Designing a minibinder against hagfish 2'-deoxynucleoside 5'-phosphate N-hydrolase 1

The target is 2'-deoxynucleoside 5'-phosphate N-hydrolase 1 from hagfish (Myxinidae), an enzyme that splits the base from deoxynucleoside monophosphates. The chain used here may be a single domain of it.

Target sequence: MLLMNCSLYEKVGDMDMVAPVVYLCASIRGGRQHCASYAELARLLSTYGRLLNPHVGNMSMHGAEAIGTLQGDKRIHDRDVQWLEEADVVVAEVTQPSLGVGYEIGRAVAMNKPILCLFRPEPGLQLSAMVRGAHDRTKIIVRDYGDDNLAEILREFFKPYLENESLTL

The site was a mixed surface. Its greasy parts were Val18, Ala19, Pro20, Pro114, Phe157, Pro160 and Tyr161. Around them lay acidic residues, among them Asp14, Asp16, Glu86, Asp88, Glu163 and Glu165, with two lysines, Lys113 and Lys139, along one side.

The binder was a 70-residue helical minibinder that met this surface mainly with its first two helices. Everything said here about structure and binding was computed; none of it was measured at the bench.

Starting binder sequence: MSADRKAYMQRALVSVSGNRDWRRAILRFFLRRALRSDSPDEFISVLLRLYRDNGFDADEFDAVLREARR

In silico complex, binder last:
């Protein structure tokens, strides 16, 4: 016999409501050179909230998401815009230049979403002024990150959503 | 609602109180949860008291609540 009533699982309780809904913007057709960073971000963000699109961190991604038809592209666009609308928080990995990521950031700004943009500094790579210069203009925070500070950046950004003050990452 | 939950919500709102946009985002986050809770009116009332007790604008609260109800 079930230890818990199924109707309890179907209702949203106070304890189940504290986790933020998260959307991760990461390059797909702009290039996957940083897919290891996307995978690590997807893993870490899942510890802070419900990640809507974990597939963007899939290191073996290819096929329809990478190359598609017009009708497939419309479905991807409409799905991702709806996910942006559902999100409480948007995190964008902006190291790889990507028209898709740039578009999603713009849509999230128009939706008044909190946005964390994460740039991994590399020789010869410069973040667009349109993203870098957006820092602190509305609800956008733009941070340079590496393996040594990513966890702390995420903790700082998600702090208002943490009911307990301590994290064990 | 427990005292620990109220303390958490107050801490979250105060932590961003110096930035109106972030304060509204955190309020919207809580109001979306309140509207789906078992006791929405009680949850909303607690949030309103916290907002006013910390000196934040009640008209701002009403605006964000209207947005969250859409």
């Amino acid at each position: 016999m079930l230890l818990m009533n199924c109707s309890l699982y179907e209702k949203v309780g106070d304890m189940d409501m504290v986790a933020p809904v998260v959307y991760l913007c990461a390059s797909i057709r702009g290039g996957r050179q940083h897919c290891a960073s996307y995978a690590e971000l997807a893993r870490l963000l899942s510890t802070y909230g419900r990640l809507l699109n974990p597939h963007v961190g899939n290191m073996s991604m290819h096929g329809a998401e990478a190359i598609g038809t017009l009708q497939g592209d419309k479905r991807i666009h409409d799905r991702d815009v709806q996910w942006l609308e559902e999100a409480d928080v948007v995190v964008a990995e902006v190291t790889q230049p990507s028209l898709g990521v740039g578009y999603e950031i713009g849509r999230a700004v128009a939706m008044n979403k909190p946005i964390l943009c994460l740039f991994r500094p590399e020789p010869g790579l410069q973040l667009s002024a349109m993203v870098r210069g957006a820092h602190d203009r509305t609800k956008i925070i733009v941070r340079d990150y590496g393996d040594d500070n990513l966890a702390e950046i995420l903790r700082e950004f998600f702090k208002p959503y943490l009911e307990n003050e301590s994290l064990t990452l | 609602m427990s005292a620990d939950r109220k303390a958490y919500m107050q801490r979250a709102l105060v932590s961003v109180s110096g930035n109106r946009d972030w304060r509204r985002a955190i309020l919207r986050f809580f109001l979306r949860r309140a509207l789906r809770s078992d006791s929405p009116d009680e949850f909303i009332s607690v949030l309103l008291r916290l907002y006013r007790d910390n000196g934040f604008d009640a008209d701002e609260f009403d605006a964000v609540l209207r947005e969250a109800r859409r």

Each design below altered the working design, meaning the best one so far, and replaced it only if predicted to bind better.

1. The first design carried S37I. Ser37 lay in the loop after the binder's second helix and only grazed the target's Asp14. It would seem that S37I leaves predicted affinity for the target where it was, so Ser37 stayed. The isoleucine also only grazed Asp14, while the binder's Phe43 gained packing against Met15. The likely reason is that the position sat at the rim, where extra greasy surface found little to cover.

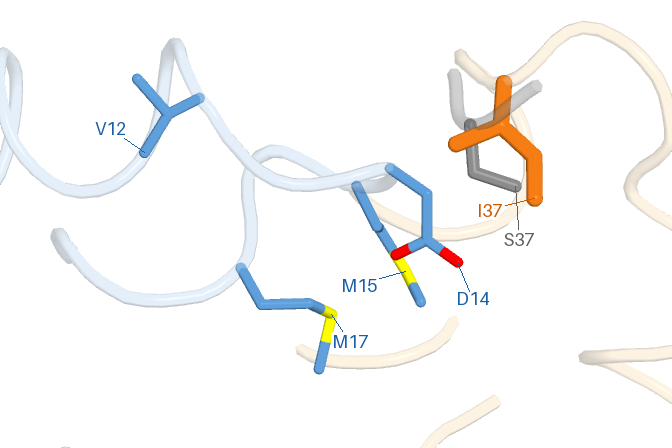
Close-up of S37I, with the old side chain in gray, the new one in orange and target residues Val12, Asp14, Met15 and Met17 in blue. In every panel, a dashed line is a polar contact in that particular model; the text follows the consensus of the predictions, so the two can differ.

2. Next came F29E+D38N. Phe29, in the second helix, packed on the target's Val18, Ala19, Pro20, Asp88 and Tyr161; Asp38, in the following loop, had no steady contact. With F29E+D38N, the association of this binder with the target seems to deteriorate, and the predicted loss was large. The working design was kept. The model gave no trustworthy placement for the variant, so its new contacts cannot be described. A charged glutamate in place of a buried aromatic ring is the likelier culprit, though this pair alone could not show it.

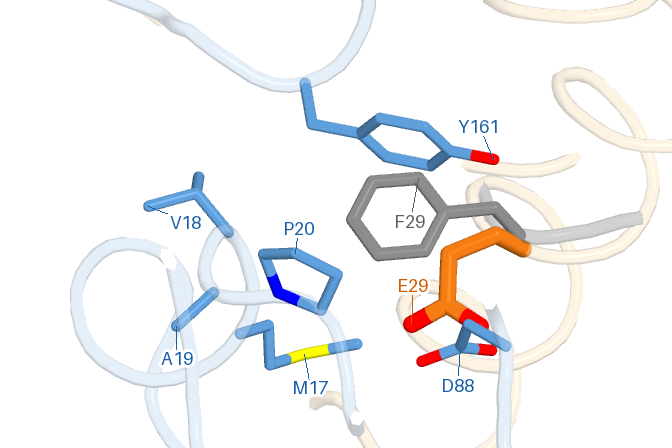
Close-up of F29E, the variant laid onto the earlier design's pose, near target residues Met17, Val18, Ala19, Pro20, Asp88 and Tyr161.

3. The third design tested R28Q. Arg28, in the second helix, just brushed the target's Lys113. Applied to the working design, R28Q is predicted to be binding-neutral, and arginine was retained. The glutamine brushed Asn112 instead, and the neighboring Ala25 lost its packing on Lys139. One marginal contact seems to have been traded for another, which would fit the flat result.

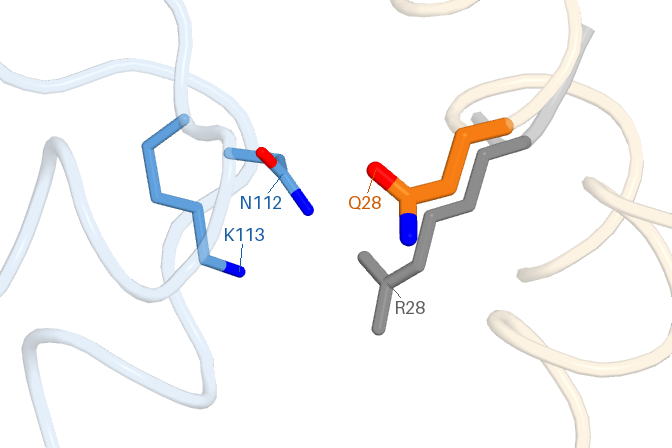
Close-up of R28Q, with target residues Asn112 and Lys113.

4. F29E was then tried alone, leaving Asp38 in place. Phe29 still had the same partners: Val18, Ala19, Pro20, Asp88 and Tyr161 of the target. F29E on the target: probable impairment, again a large one, and Phe29 stayed. Once more the model could not place the variant reliably. This design did settle a question, because the glutamate was enough by itself to spoil predicted binding. It probably put a negative charge among greasy residues and close to the acidic Asp88.

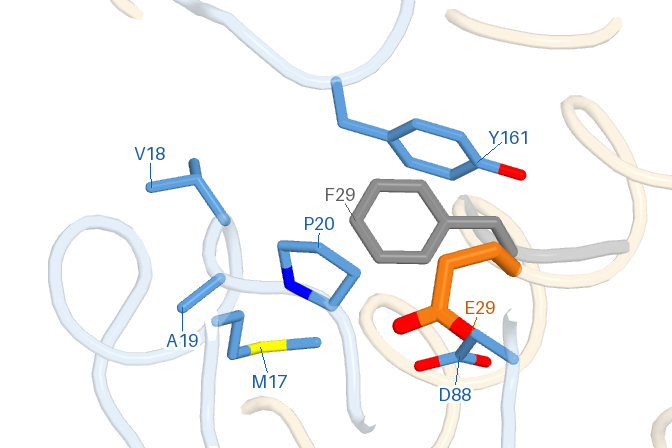
Close-up of F29E on its own, laid onto the earlier design's pose, with target residues Met17, Val18, Ala19, Pro20, Asp88 and Tyr161.

5. The next design combined R5A+R33N. Arg5, in the first helix, formed a salt bridge with the target's Glu163. Arg33, in the second, formed one with Asp88, packed on Met17 and hydrogen-bonded to the backbone of Met17 and Ala19. After R5A+R33N, the predicted affinity for the target is lower, so both arginines remained. The binder shifted: Ala5 packed on Met15, Asn33 kept Met17 and hydrogen-bonded to the backbone of Val18, and Ser2 gained hydrogen bonds with Asp14. Those gains probably did not repay two lost salt bridges, but the two changes cannot be separated.

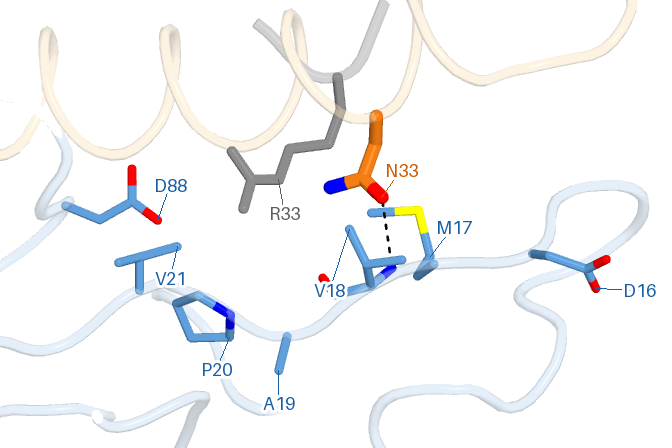
Close-up of R33N, with target residues Asp16, Met17, Val18, Ala19, Pro20, Val21 and Asp88.

6. The same two positions were altered differently in R5H+R33A. As before, the starting arginines paired with the target's Glu163 and Asp88. R5H+R33A seems to diminish affinity, by a large margin in the prediction, and neither change was carried forward. The binder shifted again. His5 packed on Val12, Ala33 packed on Met15, and Ser37 and Phe43 also reached Met15. The new contacts were mostly greasy, and the loss of both salt bridges to acidic residues is the probable cost, with the share of each change unknown.

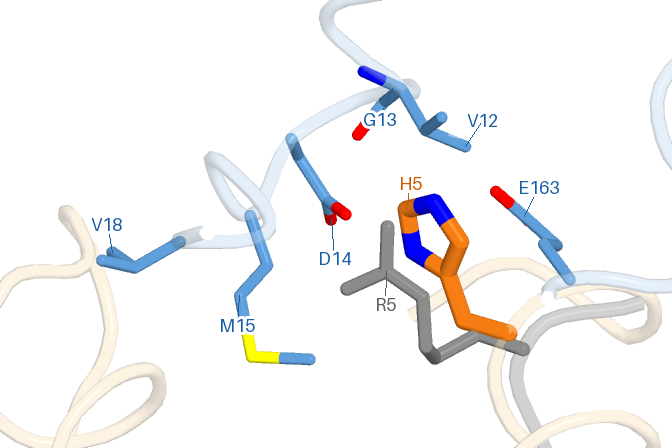
Close-up of R5H, with target residues Val12, Gly13, Asp14, Met15, Val18 and Glu163.

7. W22Q+R33L followed. Trp22, in the second helix, packed on the target's Pro114, Lys139, Ile141 and Phe157, while Arg33 held its salt bridge with Asp88. It would seem that W22Q+R33L leaves affinity for the target much lower, as far as the prediction goes, and the working design was unchanged. No reliable placement came out of the model, so there are no new contacts to read. The pair took away both a large aromatic ring and a positive charge facing an acid; either loss could have contributed.

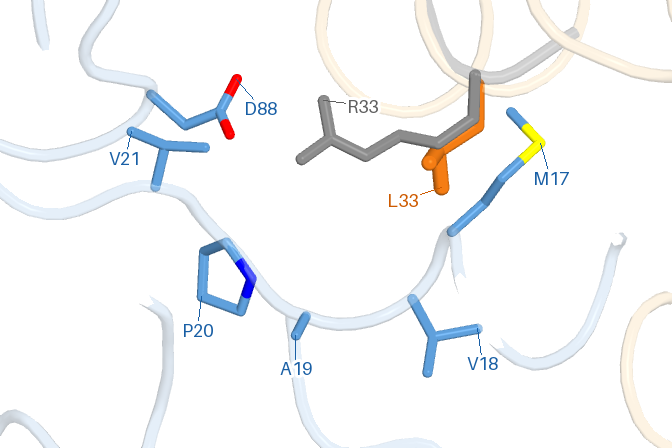
Close-up of R33L, laid onto the earlier design's pose, with target residues Met17, Val18, Ala19, Pro20, Val21 and Asp88.

8. D21F changed the start of the second helix, where Asp21 packed on the target's Lys139. With D21F, the association of this binder with the target seems to improve, a plain predicted gain, and Phe21 entered the working design. The phenylalanine packed across Asn112, Lys113, Pro114 and Lys139. Nearby, Asn19 and Trp22 both picked up Thr138, although Trp22 let go of Lys139 and Ala12 lost its packing on Pro160. The broad aromatic ring probably covered this patch better than the small, charged aspartate.

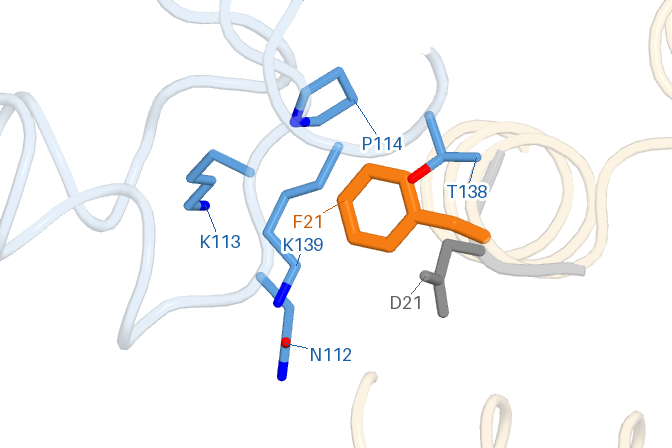
Close-up of D21F, with target residues Asn112, Lys113, Pro114, Thr138 and Lys139.

9. F21W+R33Y was built on that new working design. Phe21 covered Asn112, Lys113, Pro114 and Lys139 of the target; Arg33 paired with Asp88 and hydrogen-bonded to the backbone of Val18 and Ala19. Applied to the working design, F21W+R33Y is predicted to disfavor binding, so Phe21 and Arg33 stayed. Trp21 kept all its predecessor's partners and added Thr138. Tyr33 packed on Val12, Met17 and Val18 and hydrogen-bonded to the backbone of Gly13 and Asp16. With so much contact retained, the lost salt bridge to Asp88 is the most plausible cost, though not a proven one.

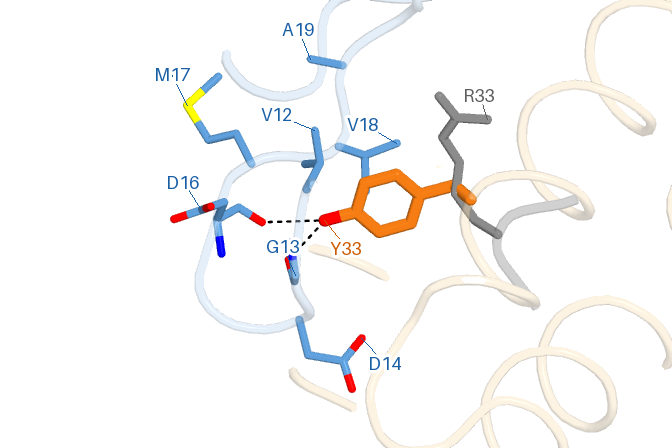
Close-up of R33Y, with target residues Val12, Gly13, Asp14, Asp16, Met17, Val18 and Ala19.

10. S37R returned to the loop after the second helix, where Ser37 now had no steady contact with the target. S37R on the target: probable wash, in the model's estimate, and serine was kept. Arg37 did form a salt bridge with the target's Asp14. Such a bond at an exposed rim may add little, which would also fit the flat result for isoleucine here.

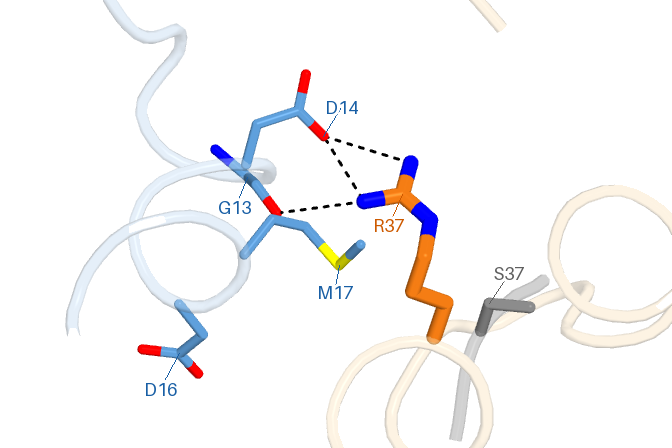
Close-up of S37R, with target residues Gly13, Asp14, Asp16 and Met17.

11. A12S+V46A came next. Ala12, in the first helix, barely met the target's Pro160, and Val46, in the third, had no steady contact. After A12S+V46A, the predicted affinity for the target is higher, plainly so, and both changes were carried forward. Ser12 hydrogen-bonded to the backbone of Pro160, while Ala46 still touched nothing. Arg32 also gained a hydrogen bond to the backbone of Ala87. The serine's added polar contact is the natural explanation, but the two changes were never tested apart.

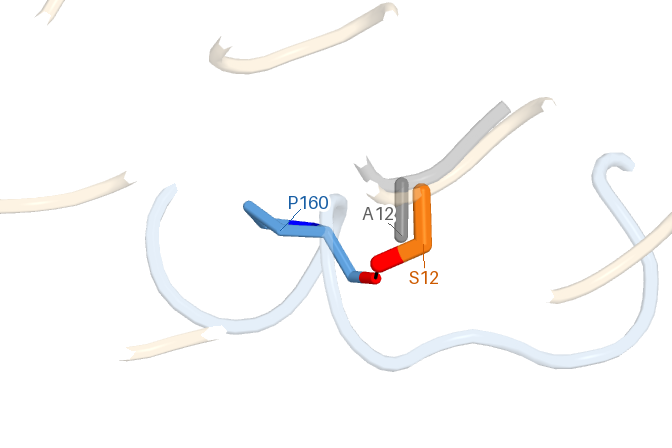
Close-up of A12S, with target residue Pro160.

12. W22R+I26V altered two greasy positions in the second helix. Trp22 packed on the target's Pro114, Thr138, Phe157, Pro160 and Tyr161 and hydrogen-bonded to the backbone of Thr138; Ile26 packed on Pro160 and Tyr161. W22R+I26V seems to diminish affinity in the prediction, and the working design stood. Arg22 only skimmed Glu156, Phe157 and Pro160, and Val26 kept Tyr161 but lost Pro160. Less greasy surface was buried, which probably hurt, but this pair does not say which change mattered more.

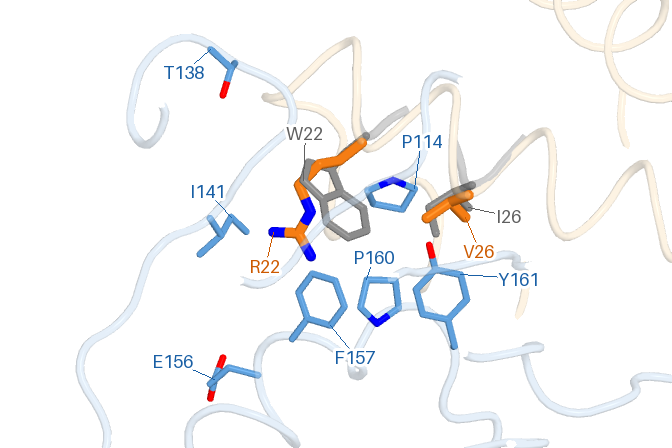
Close-up of W22R+I26V, with target residues Pro114, Thr138, Ile141, Glu156, Phe157, Pro160 and Tyr161.

13. W22R was then made alone, with Ile26 intact. Trp22 had the same broad set of target partners as in the previous design. It would seem that W22R leaves affinity for the target lower, again by prediction, so tryptophan stayed. Arg22 packed only on Phe157. Losing the tryptophan was therefore enough to weaken predicted binding, probably because arginine cannot replace a large aromatic surface here. What I26V added, if anything, remains open.

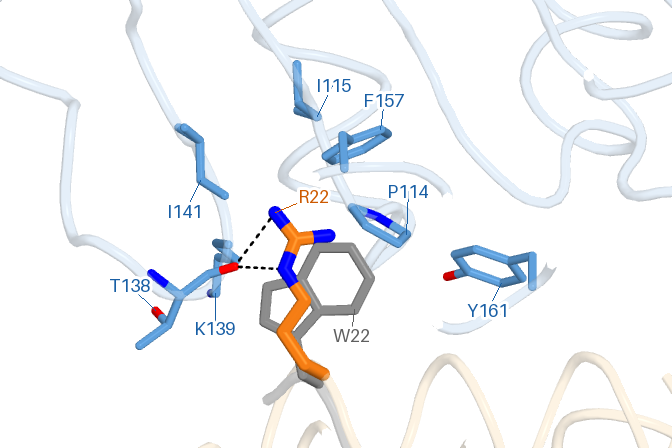
Close-up of W22R on its own, with target residues Pro114, Ile115, Thr138, Lys139, Ile141, Phe157 and Tyr161.

14. D4E swapped one acid for another near the start of the first helix, where Asp4 had no steady contact with the target. With D4E, the association of this binder with the target seems to hold, in computed terms, and aspartate was kept. Glu4 also made no steady contact. Arg5 and Phe43 gained packing on Met15, and Tyr8 on Met17, while Arg32 lost its packing on Glu86. Keeping the same charge at a position away from the interface would be expected to matter little.

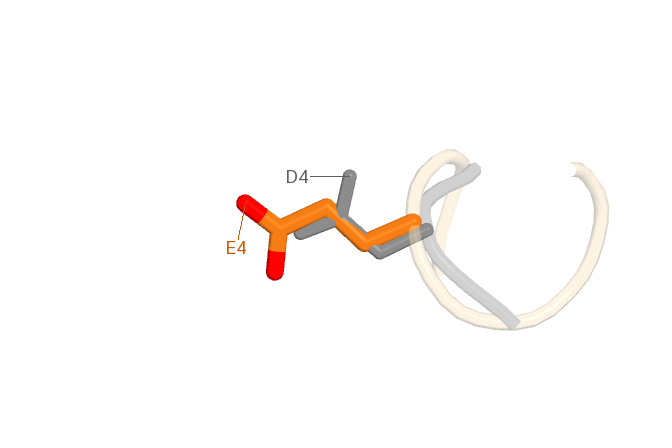
Close-up of D4E, where no target residue is close enough to be drawn.

15. Y8K changed the middle of the first helix. Tyr8 packed on the target's Val18, Tyr161, Leu162 and Glu163 and hydrogen-bonded to the backbone of Tyr161. Applied to the working design, Y8K is predicted to disfavor binding, and tyrosine remained. Lys8 packed only on Asn164, and Arg32 lost its packing on Glu86. Lysine has no aromatic ring to fill the space, and its positive charge evidently did not make up for that in the model.

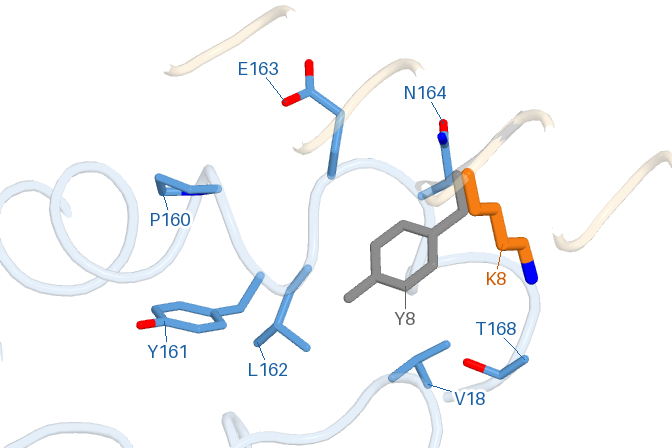
Close-up of Y8K, with target residues Val18, Pro160, Tyr161, Leu162, Glu163, Asn164 and Thr168.

16. R11P altered another position in the first helix. Arg11 formed a salt bridge with the target's Glu165 and hydrogen-bonded to the backbone of Glu163. R11P on the target: probable impairment, and a large one by prediction, so arginine was kept. Pro11 had no steady contact, the binder shifted, and Tyr8 lost its packing on Tyr161 and Leu162. Proline carries no charge and tends to disturb helices, so the damage probably reached beyond the one lost side chain.

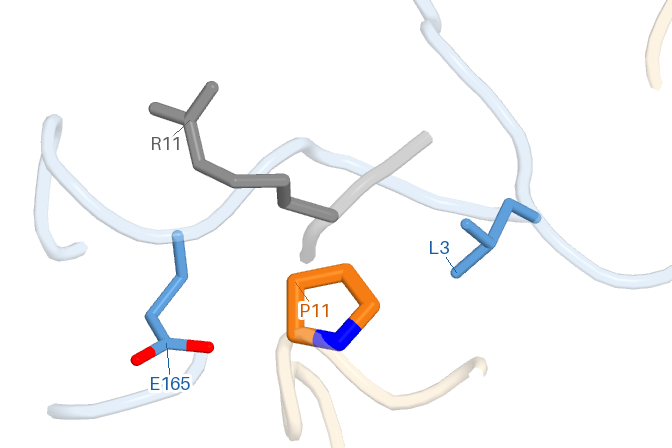
Close-up of R11P, the old binder laid onto the new pose, with target residues Leu3 and Glu165.

The overall best was therefore the working design left after these tests: the starting binder with D21F, A12S and V46A. Its predicted affinity was far higher than that of the start.

Final binder sequence: MSADRKAYMQRSLVSVSGNRFWRRAILRFFLRRALRSDSPDEFISALLRLYRDNGFDADEFDAVLREARR

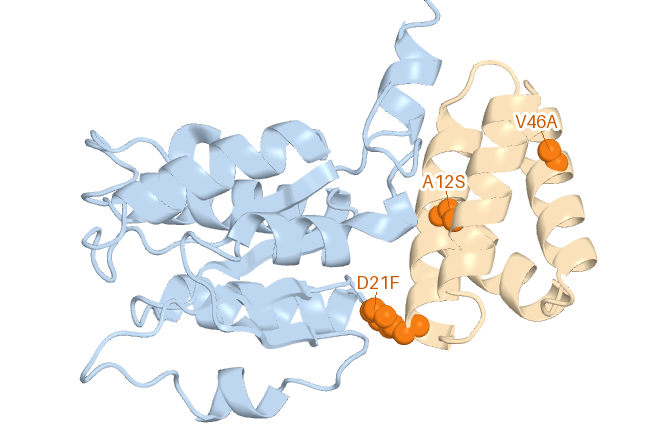
The whole final complex, with the target in pale blue, the binder in pale orange and the side chains that differ from the start as orange spheres.

What this target wants from a binder, as far as the predictions go, is a greasy, largely aromatic core with positive charge around it. Phe29 should stay aromatic and uncharged against Val18, Ala19, Pro20 and Tyr161, since glutamate there was ruinous even alone. Trp22 needs its broad ring over Pro114, Phe157 and Tyr161, and arginine was a poor substitute. Tyr8 also favors an aromatic side chain over lysine. At position 21, phenylalanine was favored over aspartate beside Lys113, Pro114 and Lys139; tryptophan was tried only alongside a change at Arg33, so it remains unsettled.

Around that core, the predictions favor arginine at 11, facing Glu165, and advise against proline there. Arginines at 5 and 33, facing Glu163 and Asp88, also look worth keeping, but each was only ever changed together with another residue, so their separate worth is uncertain. Serine at 12 is a promising polar contact to the backbone of Pro160, with the caveat that it arrived together with V46A. Positions 4, 28 and 37 tolerated the changes tried and seem to offer little leverage. The main things to avoid are acidic side chains in the greasy core, the loss of its large rings, and trading well-placed arginines for neutral residues.